A helical minibinder against pyrimidine/purine nucleoside phosphorylase

A tyrosine on one of the target's strands, with a loop phenylalanine right beside it, marks this site on pyrimidine/purine nucleoside phosphorylase from Pseudomonadota. The binder is a helical protein of 77 residues. All structures and outcomes here come from computation, and no affinity has been measured.

Target sequence: MTEKALIEGVSVAKEANVYFGGKCVSHGITLADGSRKSVGVIMPATLTFTTGAPEVMEIVAGACSVRMGGEAEWRNFEAGQTFNVAGSSSFDIQVVGSPMHYVCHFG

Starting binder sequence: SEITLRQYVELLAYSDLTSYEFDAAIERVSPEYREAAREMAAAYDSLAHSQGGPPDKSSPEFKRLMRALRERADRLQ

The predicted pose of the binder on its target:
């Protein structure tokens, strides 16, 4: 049984966010309680992200490898898993072969 | 026409270019500085992603990033 594929009852920003020359694309969404998330895709690439507020990255489909800023080790994640990133930090993410789909939870 | 690394940073700071256009503009930077320009574009996109969309150019985080990128560009020139 796959995870619930839908986030319901949200406002979706019509204009996509395009980062890294198109390697990362997302739409911002706003939930009924006013909280914000983004729903996106990372194409095969190795990218570096920084954080302001803490983030939880939820992997929805595909897989990736992640290395937190200041660490040497890569950790693997696949659909159904999450990883947390501290505020004011960074992480490297690597997607190989197939696109990886995610939800980013801010704060 | 060819632009300096500092001019590339000013594009990041003040233009409404898309990520595709910022990537394309790297080719206008002289070859010896293109890797630095790529790193700067990546840092810009990292910040934008952390803010959930286009960067908030009034935010302290954006201003700190642009200051750091300008300093780097000035050191490399």
């Amino acid at each position: 049984m796959t995870e619930k594929a839908l986030i319901e009852g949200v406002s979706v920003a019509k204009e996509a966010n395009v980062y890294f020359g198109g390697k990362c694309v997302s739409h911002g969404i706003t939930l009924a309680d006013g909280s914000r998330k983004s729903v996106g895709v990372i194409m095969p690439a190795t990218l570096t992200f920084t954080t302001g507020a803490p983030e939880v990255m939820e992997i929805v489909a595909g897989a990736c490898s992640v290395r937190m800023g200041g660490e040497a080790e890569w950790r693997n994640f696949e659909a159904g898993q999450t990883f947390n990133v501290a505020g004011s930090s960074s992480f490297d993410i690597q997607v190989v072969g197939s696109p990886m789909h995610y939800v980013c939870h801010f704060g | 026409s060819e632009i300096t690394l500092r001019q590339y940073v000013e594009l990041l700071a003040y233009s409404d270019l898309t990520s595709y256009e910022f990537d394309a503009a790297i080719e206008r930077v002289s070859p010896e500085y293109r890797e630095a320009a790529r790193e700067m574009a990546a840092a810009y996109d990292s910040l934008a992603h952390s803010q959930g969309g286009p960067p908030d150019k009034s935010s302290p985080e954006f201003k700190r990033l642009m200051r750091a990128l300008r300093e780097r560009a000035d050191r490399l020139q």

That aromatic pair is the target's Y19 and F20, and the site extends to a strand carrying T48 through T51. The binder faces it with helix 2, helix 3 and the following loop. Every swap is in the binder, and each mutant is compared with the baseline, the best design so far.

S46D/A48K changes helix 3, where S46 hydrogen bonds to the backbone of target T48 and rests on T50, and A48 lies against target Y19. Under these swaps, predicted affinity moves downward, and the baseline stays. The mutant has no reliable pose. New charges in close-fitting places may be costly, but either swap could be responsible.

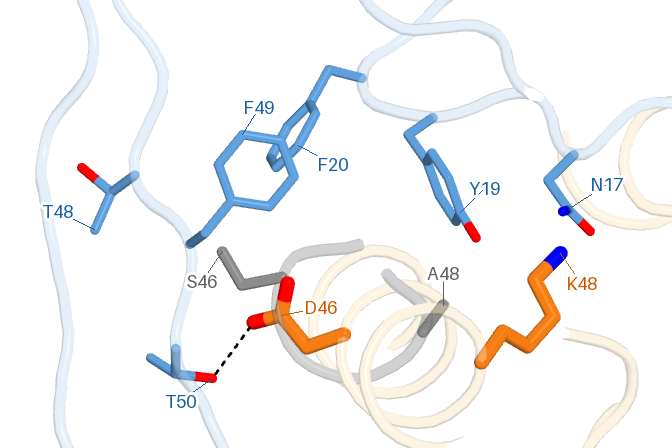
S46D/A48K near target Y19, T48 and T50, with old side chains gray, new ones orange and target residues blue. Each close-up shows one of several predicted models, with close polar atoms joined by dashes; the description keeps to bonds found in a majority of the models.

S46Y/G53Y replaces the same serine and a loop glycine whose backbone hydrogen bonds to target Y19. The prediction is that binding is down, so neither is kept. Again the binder finds no definite placement. Large rings may not fit where such small residues sit.

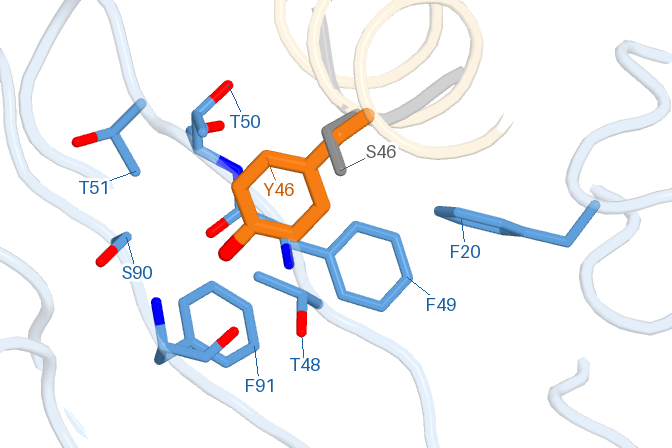
S46Y laid onto the earlier design's pose, near target T48, F49 and T50.

In D45E/L47F, the original D45 lies against target Y19 and F20 and hydrogen bonds to the F20 backbone, while L47 only grazes target T50. With both swaps in the sequence, affinity is expected to be lower, and they are dropped. The pose is uncertain. Glutamate keeps the charge, but its extra carbon could misplace the carboxylate.

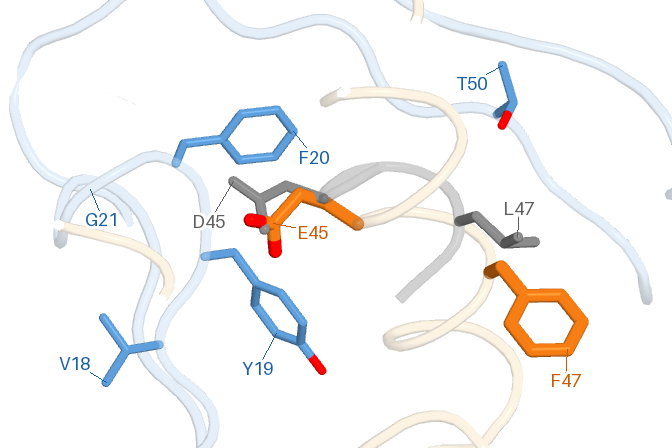
D45E/L47F near target Y19, F20 and T50.

D45T/L47N puts small polar residues at those positions, one close against the aromatic pair and one at the rim. Modelled affinity falls, leaving the baseline in place. No dependable pose emerges. Threonine may be unable to reproduce the aspartate's backbone bond, though L47N could also contribute.

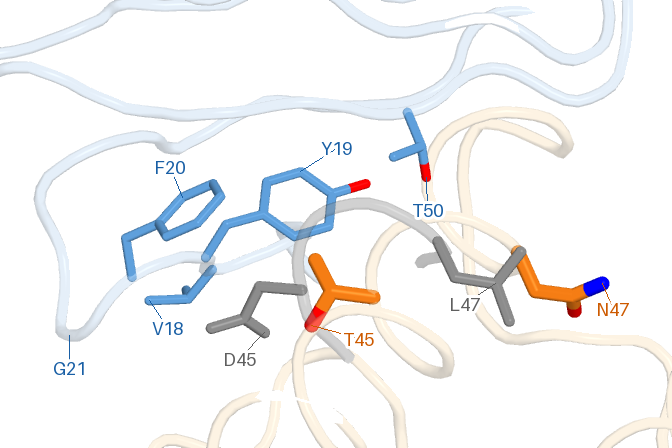
D45T/L47N near target Y19, F20 and T50.

D45L/G52Y exchanges that aspartate along with G52, whose backbone hydrogen bonds to target R36. The call for this pair is weaker predicted binding, and it is set aside. The model cannot place it with confidence. Leucine has no polar group to offer the F20 backbone, and tyrosine may strain a glycine turn.

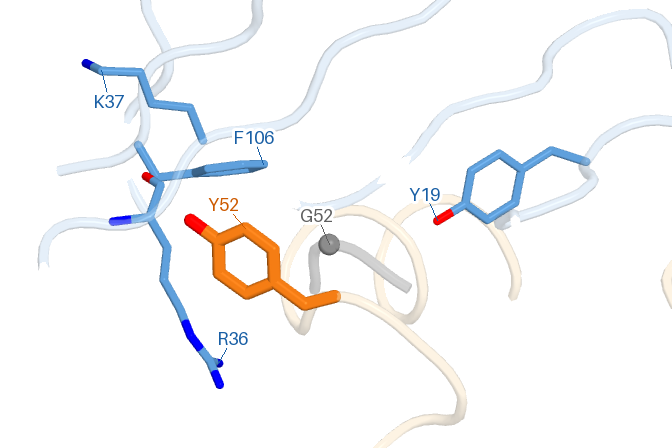
G52Y near target Y19, R36 and F106.

S19Q/Y20I/S46I alters both contacting helices. Binder S19 touches target V18 and Y19 and bonds to the F20 and G21 backbone, binder Y20 covers target V18, G21 and G22, and S46 bonds to target T48. Once these swaps are in, predicted affinity is lower, and the baseline holds. With no trustworthy pose and several contacts disturbed together, the cause is unresolved.

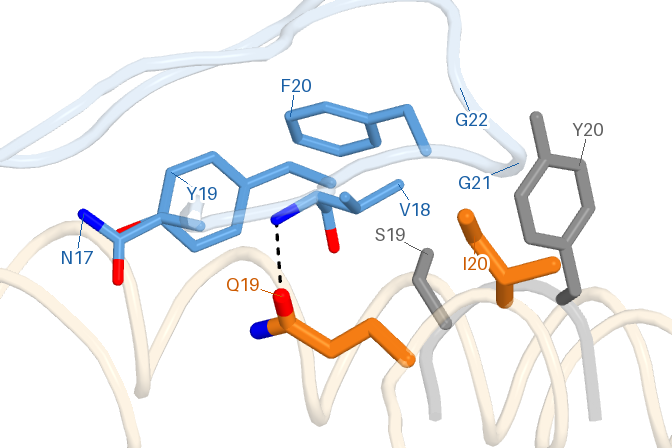
S19Q/Y20I near target V18, Y19, F20 and G21.

D23E/P54K acts at the edges, where D23 brushes target F20 and G21 and P54 brushes target N17. Under this pair, computed affinity moves upward, and the mutant becomes the baseline. E23 now rests on G21, and K54 forms a salt bridge with target E15. Binder S46 and H49 also gain hydrogen bonds to target T50 and E55, respectively. Longer reach and complementary charge plausibly help, though their shares are unknown.

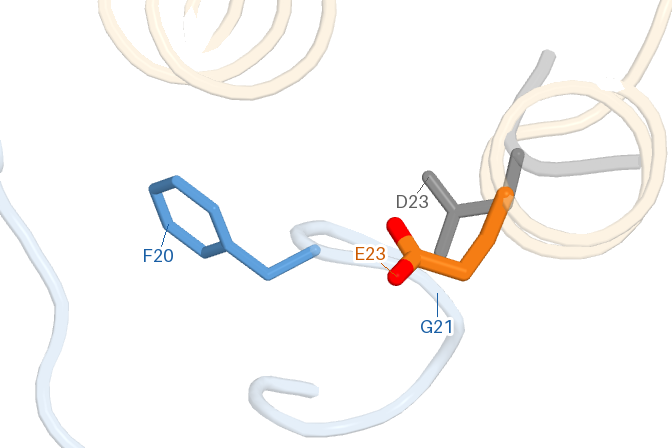
D23E beside target F20 and G21.

A42S/L47F changes an alanine lying against target F20 and the leucine at the fringe of target T50. Predicted binding is about flat, so the baseline is unchanged. S42 and F47 make much the same contacts as before, while binder H49 loses its bond to target E55. The apparent tolerance of F47 casts more suspicion on D45E in the earlier pair, although that had a different baseline.

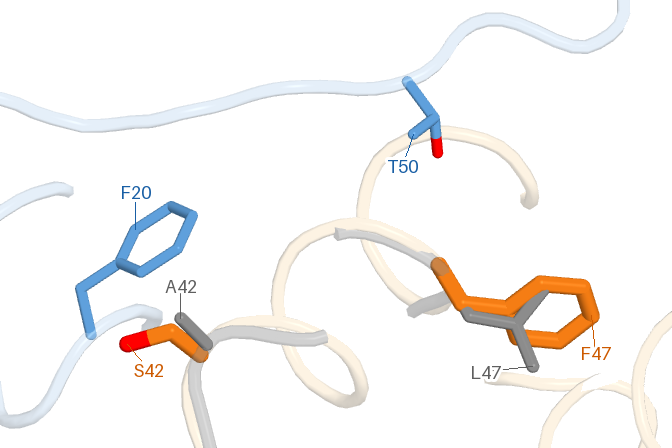
A42S/L47F beside target F20 and T50.

S46A/A48L revisits the serine, now touching target F49 and T50 and bonded to T48 and T50, and the alanine against target Y19. With these swaps, affinity is expected to be higher, and both are carried forward. A46 gives up the T48 bond but keeps F49 and makes a backbone-to-backbone hydrogen bond with T50. L48 lies on Y19, and binder H49 packs and bonds with target Y102, although binder S19 loses its bonds to the target backbone. A small nonpolar residue may let the helix sit closer, while leucine offers the ring more surface.

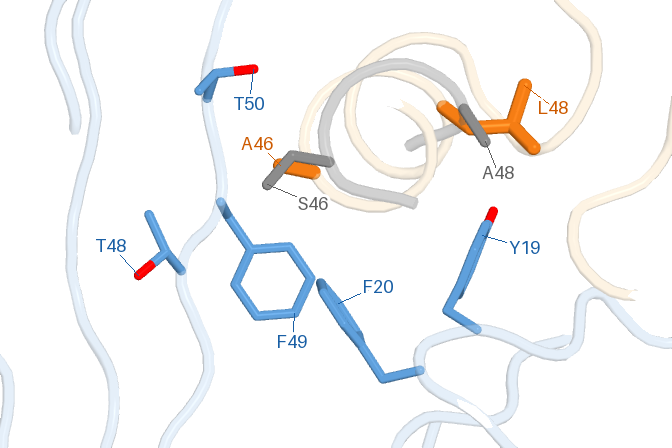
S46A/A48L near target Y19, F49 and T50.

In E32R/A41K/L47Y, E32 and A41 have no lasting target contact, and the L47 backbone bonds to target T50. Modelled affinity rises, making this the baseline. R32 and K41 make no steady contact either, and Y47 only skims T50. Elsewhere, binder E23 and G52 gain hydrogen bonds to target G21 and N17, while binder S50 trades a bond to target T50 for packing on T51. The swapped residues' own contacts do not explain the gain.

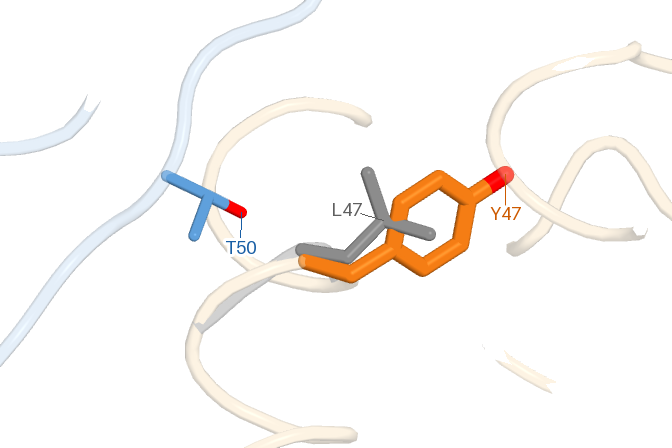
L47Y beside target T50.

S50V/Q51R changes the end of helix 3, where S50 rests on target T51 and Q51 hardly reaches target R36. Here the prediction is that binding is sharply down, and the mutant is discarded. The pose shifts, with V50 on target F49 and Y102, and R51 against C104 and F106 and in a salt bridge with E55. Binder A46 leaves F49, and H49 loses its hold on Y102 and C104. The new contacts seem to come at the expense of better ones.

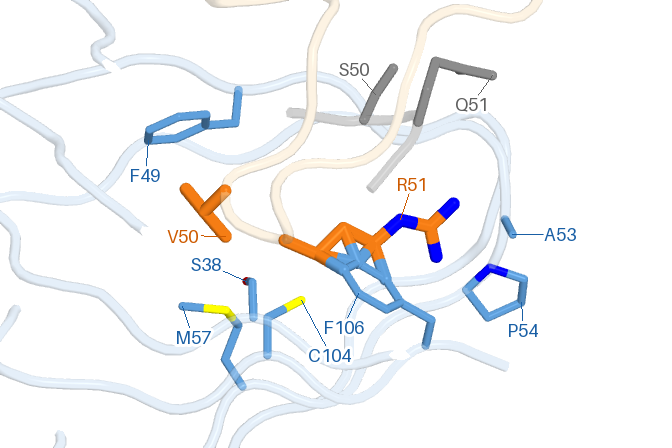
S50V/Q51R near target F49, C104 and F106, with the old binder laid onto the new pose.

D45F/A46I replaces the aspartate bonded to target F20 and the alanine bonded through its backbone to target T50. Once both are in, predicted affinity is far lower, and the baseline stays. In a different pose, F45 touches target Y19 and I46 touches F49, but neither position keeps its hydrogen bonds. Hydrophobic bulk is probably a poor substitute for close polar pairing here.

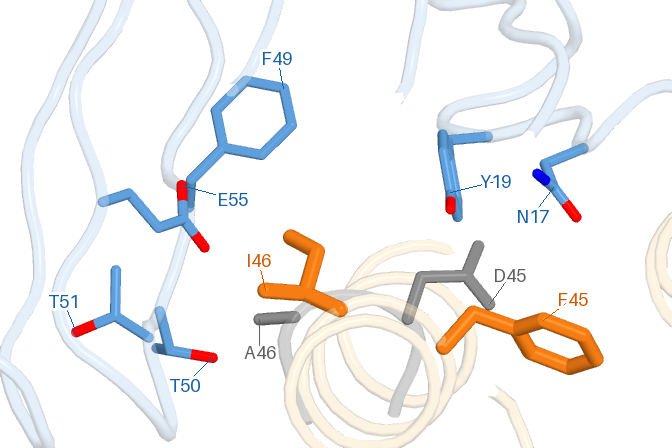
D45F/A46I near target Y19, F49 and T50, with the old binder laid onto the new pose.

A46S/L48A/S58K restores the starting residues at the positions touching target F49 and Y19, and changes S58, which has no steady contact. Under these swaps, computed affinity drops steeply, so they are not retained. S46 bonds to target T48 and T50 but no longer packs on F49, A48 scarcely meets Y19, and K58 stays clear. Binder G52 also loses its bond to target N17. The serine's hydrogen bonds apparently do not repay the lost packing.

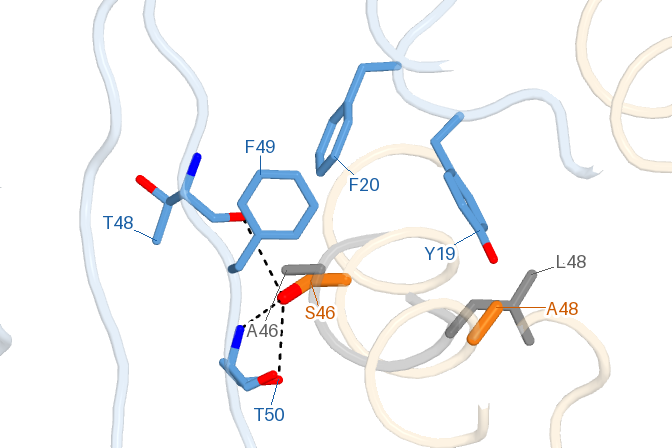
A46S/L48A near target Y19, T48, F49 and T50.

Y44A/E61H changes residues in helices 3 and 4, neither in regular contact with the target. Predicted binding is up, and this becomes the baseline. A44 makes no contact, and H61 lightly touches target T50 and T51. Binder T18 now packs and bonds with target E15, and binder S19 meets N17. Binder L48 leaves target Y19, and the bonds from binder E23 and G52 lapse. An indirect adjustment of the fit may be responsible.

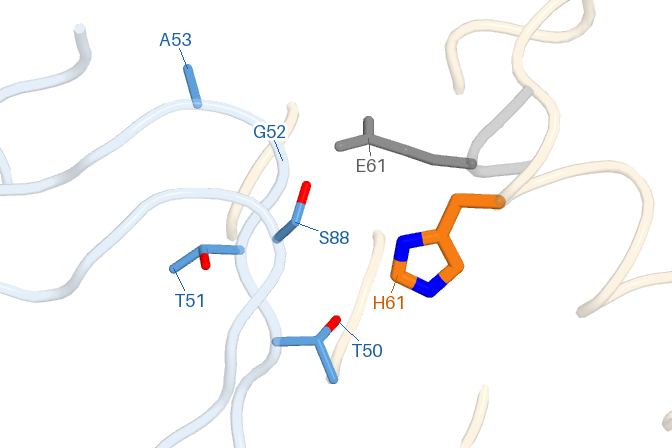
E61H near target T50 and T51.

S30E/S58K/H61N changes two loop serines without stable contacts and the histidine skimming target T50 and T51. With these in the sequence, affinity is expected to be lower, and the baseline stands. None of the new residues holds a contact. Binder E23 regains target G21, while binder S19 leaves target Y19. That loss or the histidine's may matter, but the contacts give no clear explanation.

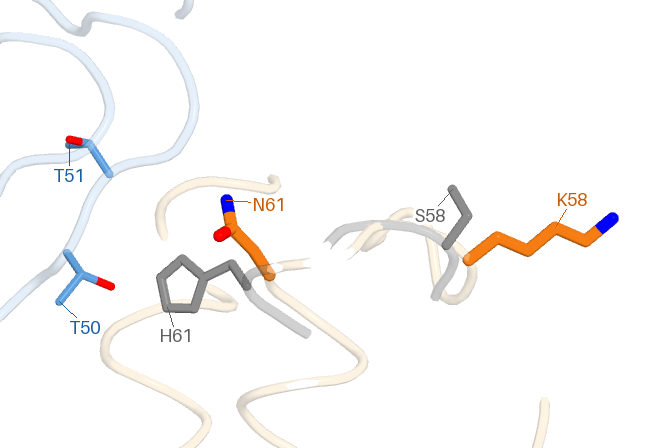
H61N/S58K with target T50 and T51.

E21D/A42G shortens a glutamate close to the like-charged target E15 and the alanine against target F20. Modelled affinity moves far downward, and the pair is rejected. D21 has no steady contact, and G42 hardly touches F20. Binder L48 returns to target Y19, but binder T18 and S19 lose target E15 and N17. Since serine was tolerated at 42, glycine may remove needed packing or loosen the helix, though E21D could share the blame.

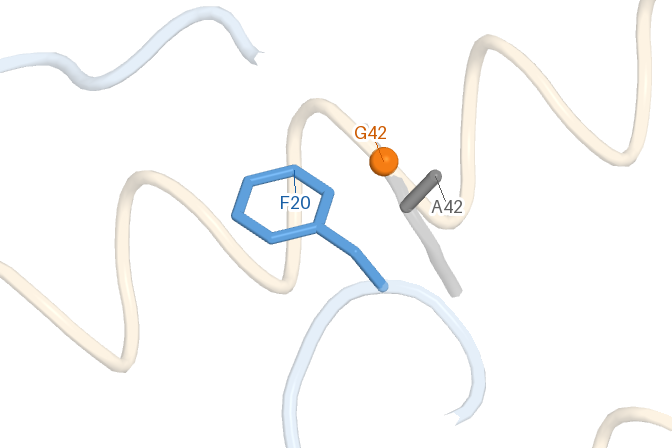
A42G beside target F20.

The best design is the Y44A/E61H mutant, which also carries D23E/P54K, S46A/A48L and E32R/A41K/L47Y. It is predicted to bind far better than the start, with a confidently modelled interface.

Final binder sequence: SEITLRQYVELLAYSDLTSYEFEAAIERVSPRYREAAREMKAAADAYLHSQGGKPDKSSPHFKRLMRALRERADRLQ

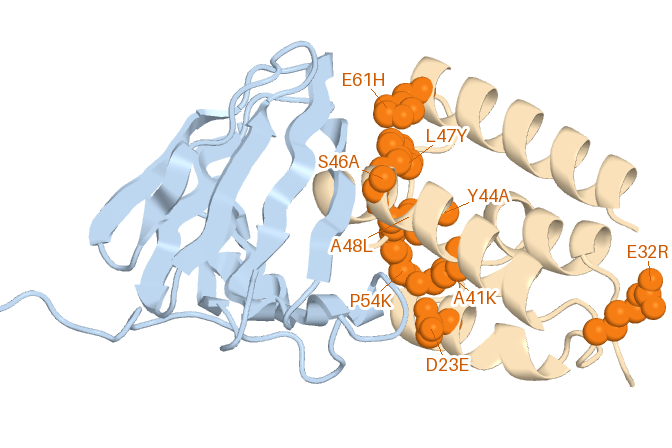
The final complex, with the target pale blue, the binder pale orange and side chains that differ from the start as orange spheres.

The predictions favor a binder whose helix 3 fits closely against target Y19, F20, F49 and T50. Binder position 45 appears to need aspartate for the F20 backbone, and 42 a small side chain for the F20 ring. Alanine at 46, introduced with leucine at 48, suits backbone pairing with T50. Binder H49 spans target Y19, F49, Y102 and C104, while S50 rests on T51 and the G53 backbone bonds to Y19. Alongside, binder T18, S19, Y20, E23 and K41 engage the target from E15 to Y19, mixing polar bonds with packing. Position 47 accepts aromatic residues.

The predictions disfavor replacing D45, bulk or charge at 46, glycine at 42, and larger residues at 50 through 53. Each of these was tested alongside other swaps, so the cautions remain inferences.